The target is Alpha-latrotoxin-Lhe1a-like from Hydra vulgaris.

Target sequence: MGYSAAEWAINYAVHKGHLKAIKYLHELGYECDEFAIYYAVHKGHLEVVKYLIEKGYRGAEDSIDLAAENGHLEVVKYLHSIGYKGTKFAINYAAENGHLEAIKYLHEFGYRGGENAINYAARNGHLEVVKYLHSIGYKCSEWAFYSAAENGYI

Starting minibinder sequence: MSPGPYLVLTPDQVDALVARGVLPEELRGRPVWIPANNAGALARRIRAVMEDDDDRDFAHKQLRRLADAAADPVMEEPPEDEIYVELD

All structures and binding effects here are computed, not measured.

## Design 1

Q: Does G40E/L66E make the binder–target association less stable?

A: Yes, it is predicted to be far less stable than with the starting sequence, the first template. Binder Gly40 lies near target Asp33 and Glu34, and binder Leu66 rests on target Phe35. The variant cannot be placed reliably, so charge repulsion and lost hydrophobic packing are only possible causes.

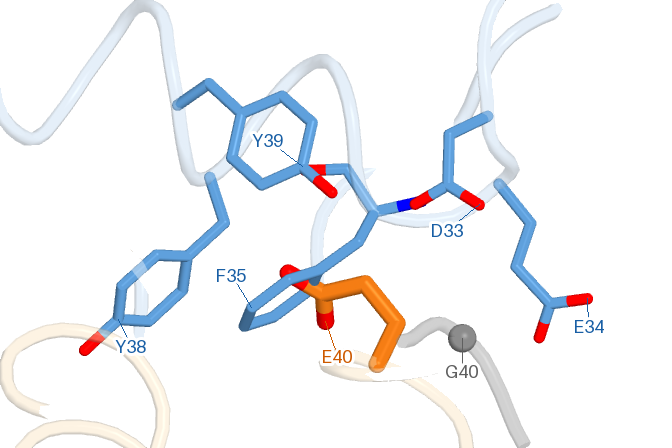
G40E overlaid on the template's pose, with the old residue gray, the new one orange and target residues, including Asp33, Glu34 and Phe35, blue. Each close-up shows one of several predicted models, with close polar atoms joined by dashes; the text goes by what most predictions agree on, which may be fewer bonds.

## Design 2

Q: Can I order A39V/A41L/H60M without worrying about losing binding?

A: No, predicted binding drops. Binder Val39 reaches target Tyr39, and position 41 makes no lasting contact. Binder Met60 keeps target Tyr93 but lacks histidine's hydrogen bond to target Glu69, which may contribute.

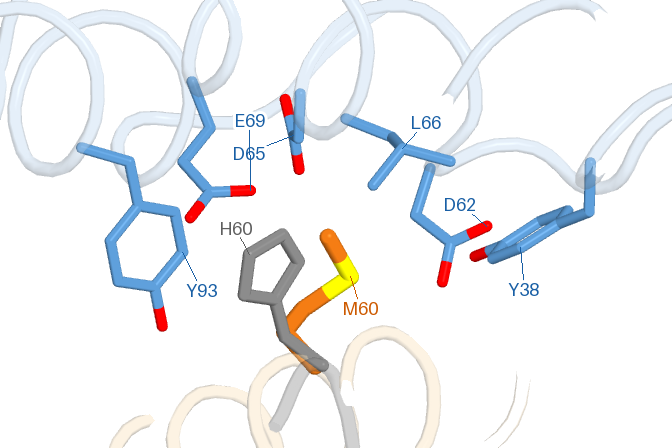
H60M among target Asp62, Asp65, Glu69 and Tyr93.

## Design 3

Q: What verdict would you give R64K/A71E?

A: Favourable; predicted binding goes up, and this becomes the template. Binder Lys64 preserves arginine's salt bridge to target Glu69. Binder Glu71 still touches target His15 and adds salt bridges to target Lys16 and Lys43. Matching those positive charges plausibly helps, though neither mutation is tested alone.

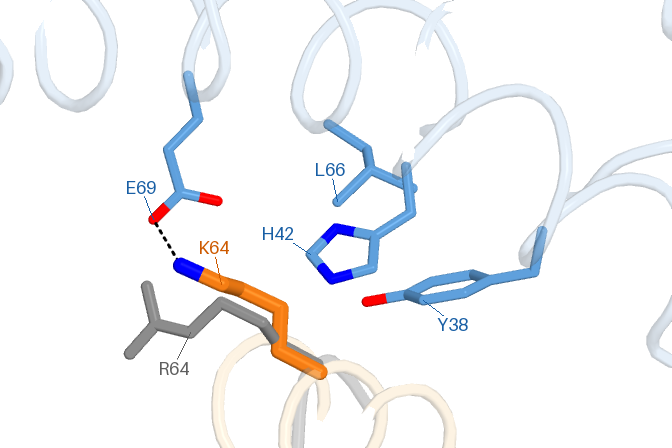
R64K beside target Tyr38, His42, Leu66 and Glu69.

## Design 4

Q: Is L63V/K64L an improvement over the template?

A: No, it is a predicted step backward. The shorter binder Val63 holds target Phe35 but no longer reaches Tyr38. Binder Leu64 touches target His42 and, being uncharged, gives up the salt bridge to target Glu69. Either loss could matter.

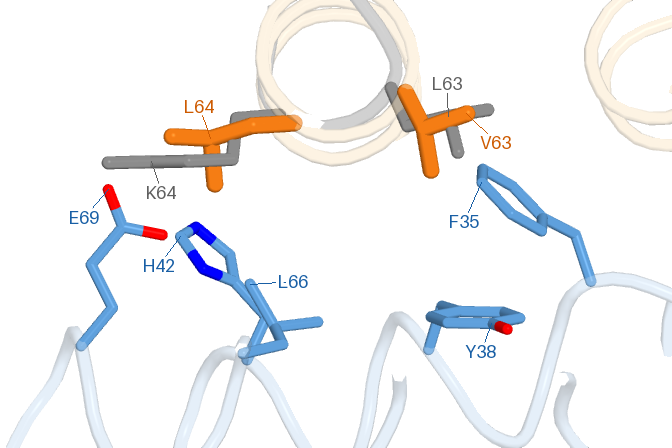
L63V/K64L near target Phe35, Tyr38, His42 and Glu69.

## Design 5

Q: Does R56E/K64L make the association less stable?

A: Yes, the modelled association is much less stable. Binder residue 56 still touches target Phe89, but Leu64 again forfeits the salt bridge to target Glu69. Removing two positive charges and adding a negative one probably suits this acidic region poorly.

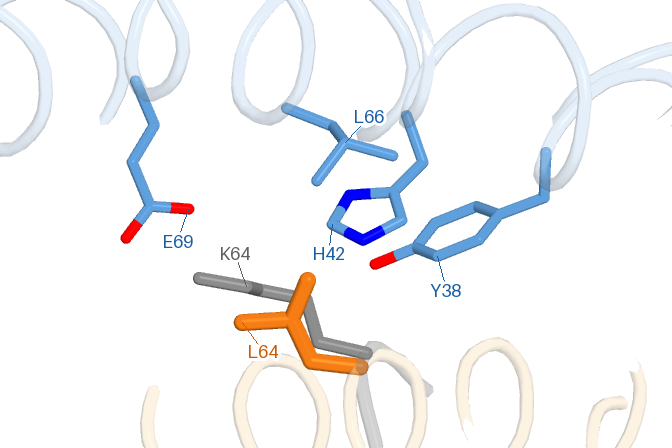
K64L with target Tyr38, His42, Leu66 and Glu69.

## Design 6

Q: Can I order D57H/L66Y/E71L and expect to keep binding?

A: No, binding is expected to fall. Binder His57 retains the hydrogen bond to target Tyr93, but position 66 leaves target Phe35. Binder Leu71 lies against target Tyr12 and His15, perhaps a poor exchange for glutamate's salt bridges.

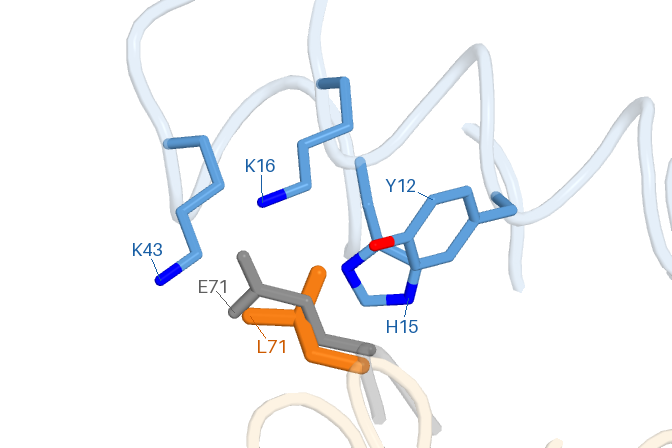
E71L beside target Tyr12, His15, Lys16 and Lys43.

## Design 7

Q: What is the verdict on N37D/A70M/E71A?

A: Unfavourable; computed binding falls sharply. Binder Asp37 gains a hydrogen bond to the backbone of target Tyr3, and binder Met70 spreads over target Trp8, His15 and Tyr39. However, binder Ala71 cannot pair with target Lys16 and Lys43, again suggesting that the charge matters.

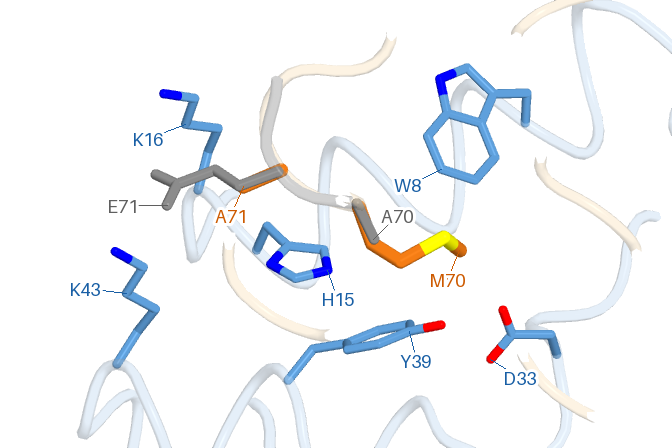
A70M/E71A among target Trp8, His15, Lys16, Tyr39 and Lys43.

## Design 8

Q: Does P5E/L63F improve on the template?

A: No, predicted binding is far worse. Binder Glu5 hydrogen-bonds to the backbone of target Ala5 but loses proline's contact with target Tyr3. Binder Phe63 still meets target Phe35 and Tyr38, while other contacts along its helix shift. Extra bulk or a looser loop could be responsible.

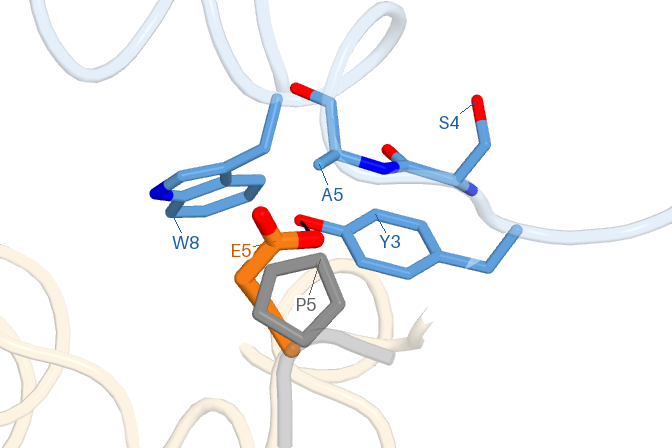
P5E near target Tyr3, Ser4, Ala5 and Trp8.

## Design 9

Q: Does K64R/P73L destabilize the association?

A: Yes, greatly, in the prediction, and no reliable arrangement emerges. Binder Arg64 pairs with target Glu69 in the starting design, just as lysine does, and binder Pro73 only grazes target Trp8. These contacts do not explain the loss, though proline may help shape its loop.

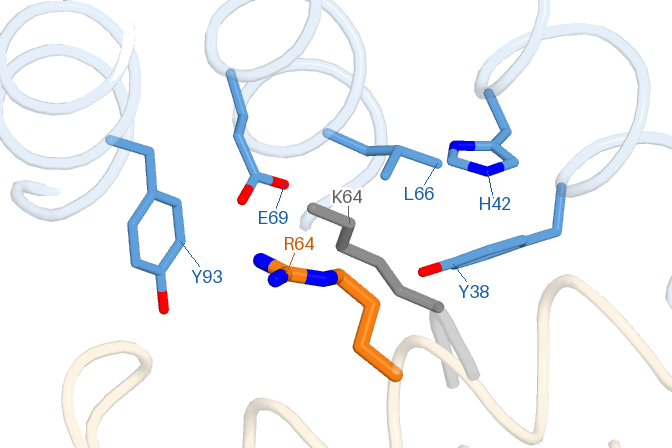
K64R overlaid on the template's pose near target Tyr38, His42 and Glu69.

## Design 10

Q: Can I order A48K/H60L without risking binding?

A: No, modelled binding weakens. Binder position 48 has no stable target contact either way. Binder Leu60 touches target Asp65 and Tyr93 but, like methionine earlier, loses target Leu66 and the hydrogen bond to Glu69. Hydrophobic side chains seem a poor substitute for histidine's polar ring.

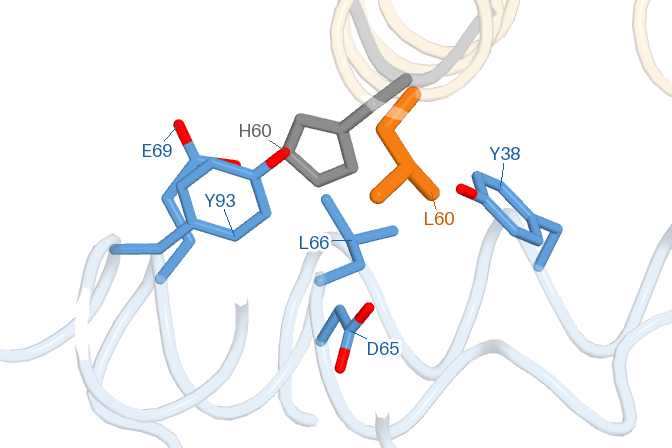
H60L among target Asp65, Leu66, Glu69 and Tyr93.

## Design 11

Q: How would you judge G4A/A67K/D68N?

A: Unfavourable; predicted binding drops steeply, with no trustworthy pose. In the template, binder Gly4 skims the target's N-terminus, binder Ala67 nestles against target Tyr38 and Tyr39, and binder Asp68 hydrogen-bonds to target His42. Lysine may crowd the tyrosines, but its effect is not isolated.

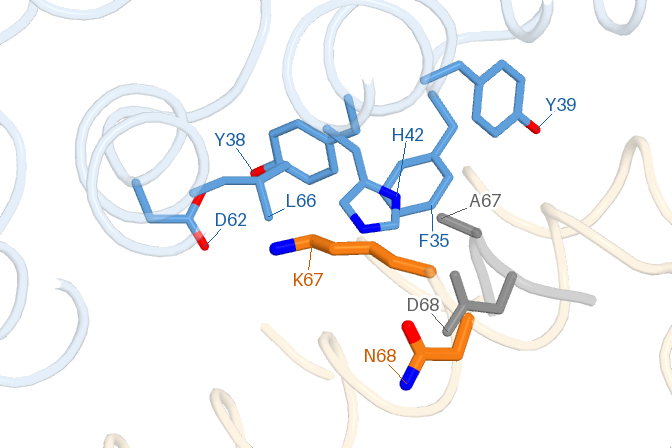
A67K/D68N near target Tyr38, Tyr39 and His42.

## Design 12

Q: Is R47N/A67G/A70L better than the template?

A: No, it is a large predicted setback, and the binder's placement is uncertain. Binder Arg47 makes only glancing contacts in the template, whereas Ala67 and Ala70 both rest on target Tyr39. Glycine may sacrifice packing and helix stability, while leucine may need too much room.

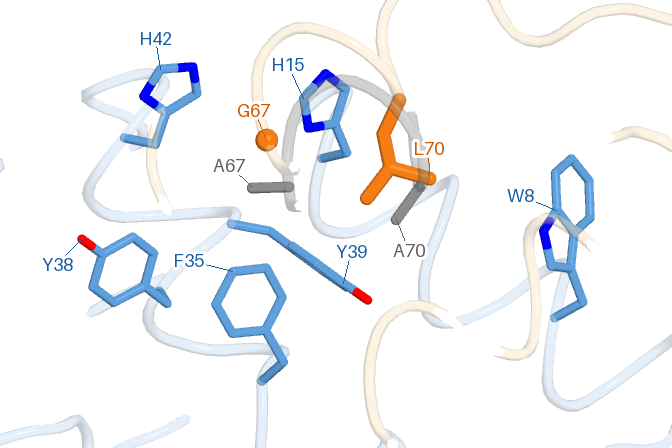
A67G/A70L beside target Trp8, His15, Tyr38 and Tyr39.

## Design 13

Q: Does D57G/A67V make the complex less stable?

A: Yes, its computed stability is far lower. Binder position 57 loses its hydrogen bond to target Tyr93, and position 67 parts from target His15, Tyr38 and Tyr39. Glycine and branched valine are both poor helix formers, which could unseat this helix.

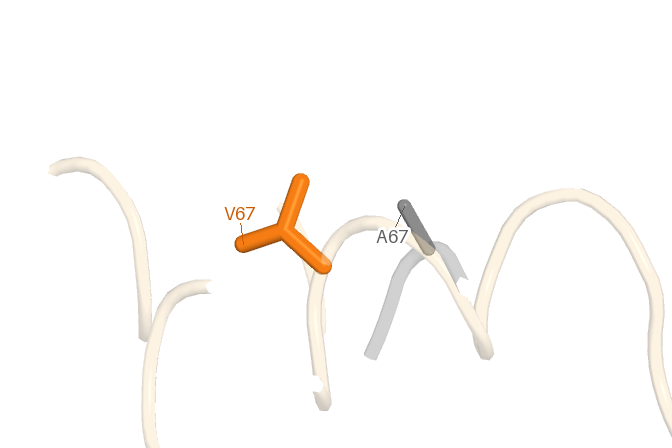
A67V with the template laid onto the new pose and no target residue close enough to draw.

## Design 14

Q: Can I order P3D/D57Q without worrying about losing binding?

A: Yes, binding is predicted to improve, making this the new template. Binder Gln57 trades a hydrogen bond with target Tyr93 for packing against Phe89. Binder Asp3 only brushes target Met1 and Gly2, where proline rests on Gly2 and Tyr3. Glutamine may suit the aromatic surface, but the contacts do not clearly explain the gain.

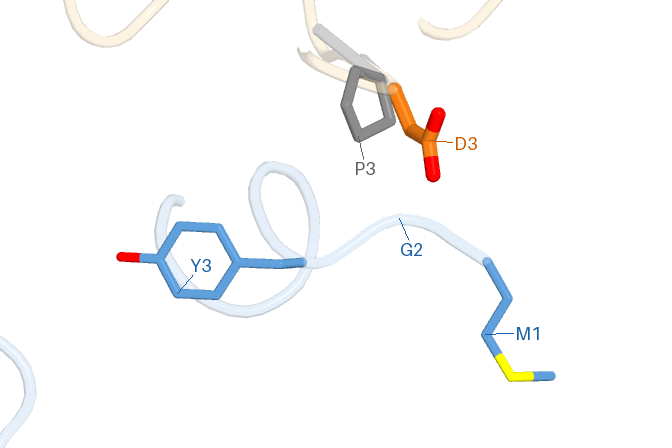
P3D near target Met1, Gly2 and Tyr3.

## Design 15

Q: What verdict does W33Y/D54E earn?

A: Neutral; predicted binding is about flat, and the template stays. Neither binder position holds a target contact before or after, and both mutations conserve side-chain chemistry.

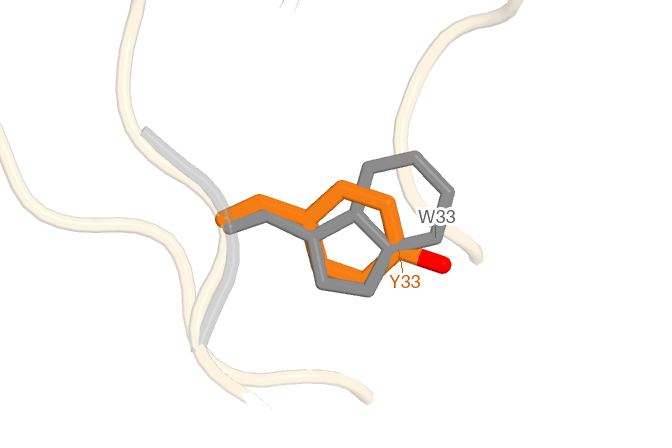
W33Y, with no target residue in range.

## Design 16

Q: Is P11E/Q13L an improvement over the template?

A: No, predicted binding slips back. Both positions lie in the binder's first helix, off the interface. Elsewhere, binder Ala67 and Ala70 lose backbone hydrogen bonds to target His15 and Trp8, respectively, suggesting an indirect effect.

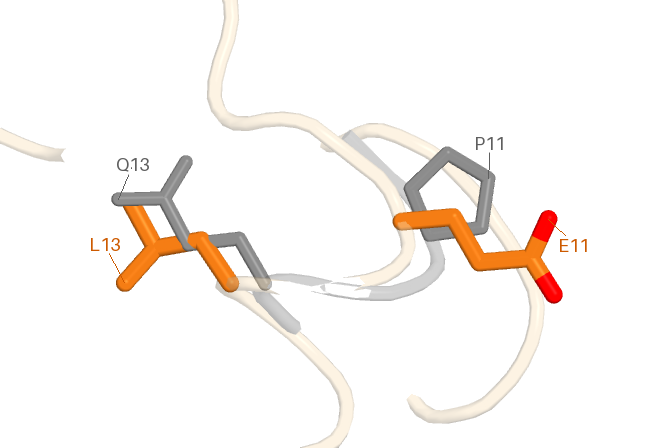
P11E/Q13L with the template laid onto the new pose and no target residue nearby.

## Design 17

Q: Does P11E/I34L/M50V make the association less stable?

A: No, it is predicted to become more stable, and all three mutations join the template. None contacts the target steadily, although binder Gly40 gains a backbone hydrogen bond to target Asp33. A subtle adjustment of the fold is possible. P11E also appears in the weaker previous design, and no single mutation can take credit.

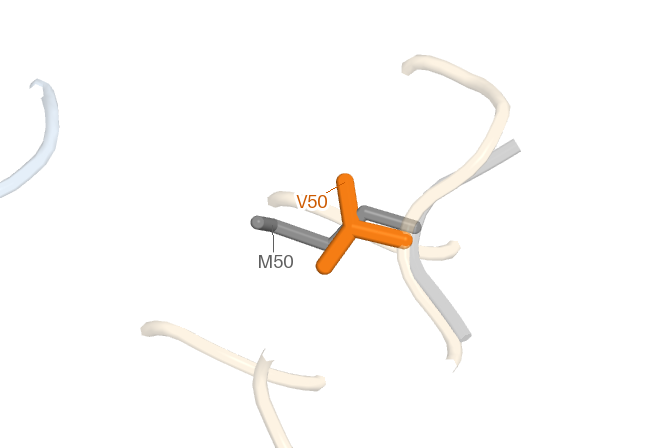
M50V, with no target residue close enough to draw.

## Design 18

Q: Can I order G4F/A67L and expect binding to hold?

A: No, expected binding drops heavily. Binder Phe4 touches target Tyr3 but loses glycine's backbone hydrogen bond with target Ala5. Binder Leu67 reaches more target side chains, including Phe35 and His42, yet loses the backbone hydrogen bond to target His15. Added bulk may prevent close backbone approach.

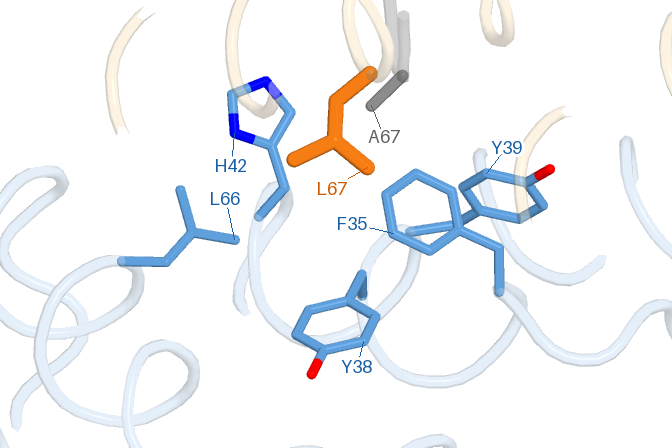
A67L among target Phe35, Tyr38, Tyr39, His42 and Leu66.

## The final design

Design 17 is the best overall and is predicted to bind far better than the start, with a confidently modelled interface. It carries P3D/P11E/I34L/M50V/D57Q/R64K/A71E.

Final sequence: MSDGPYLVLTEDQVDALVARGVLPEELRGRPVWLPANNAGALARRIRAVVEDDDDRQFAHKQLKRLADAAEDPVMEEPPEDEIYVELD

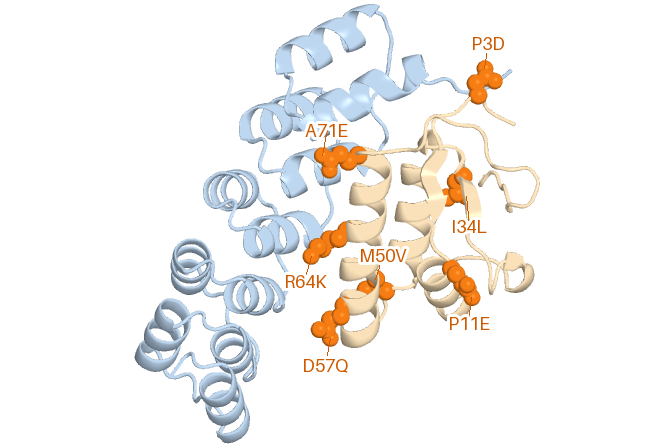
The final complex, with the target pale blue, the binder pale orange and side chains that differ from the start as orange spheres.

## What this target wants

The predictions favor a binder helix, here spanning positions 53 to 71 at the interface, with compact hydrophobic side chains flanked by complementary charges. Because mutations come in groups, each preference is an inference.

In the middle, binder Leu63 and Leu66 cover target Phe35, while binder Ala67 and Ala70 fit closely against target Tyr38, Tyr39 and Trp8. Target Glu69 favors a hydrogen-bonding histidine at binder position 60 and a positive charge at 64. Target Lys16 and Lys43 favor glutamate at binder position 71. Binder Asp53 and Arg56 pair with target Lys88 and Glu61, respectively, and join binder Gln57 around target Phe89. Outside this helix, binder Gly4 and Pro5 hold the target's N-terminal region, and binder Gly40, Arg44 and Arg47 meet acidic target residues.

The predictions argue against replacing binder Ala67, since every design with a larger or smaller residue there fares far worse. They also discourage hydrophobic replacements at binder positions 60, 64 and 71, exchanging the leucines at 63 and 66, and adding side chains at Gly4 or Gly40.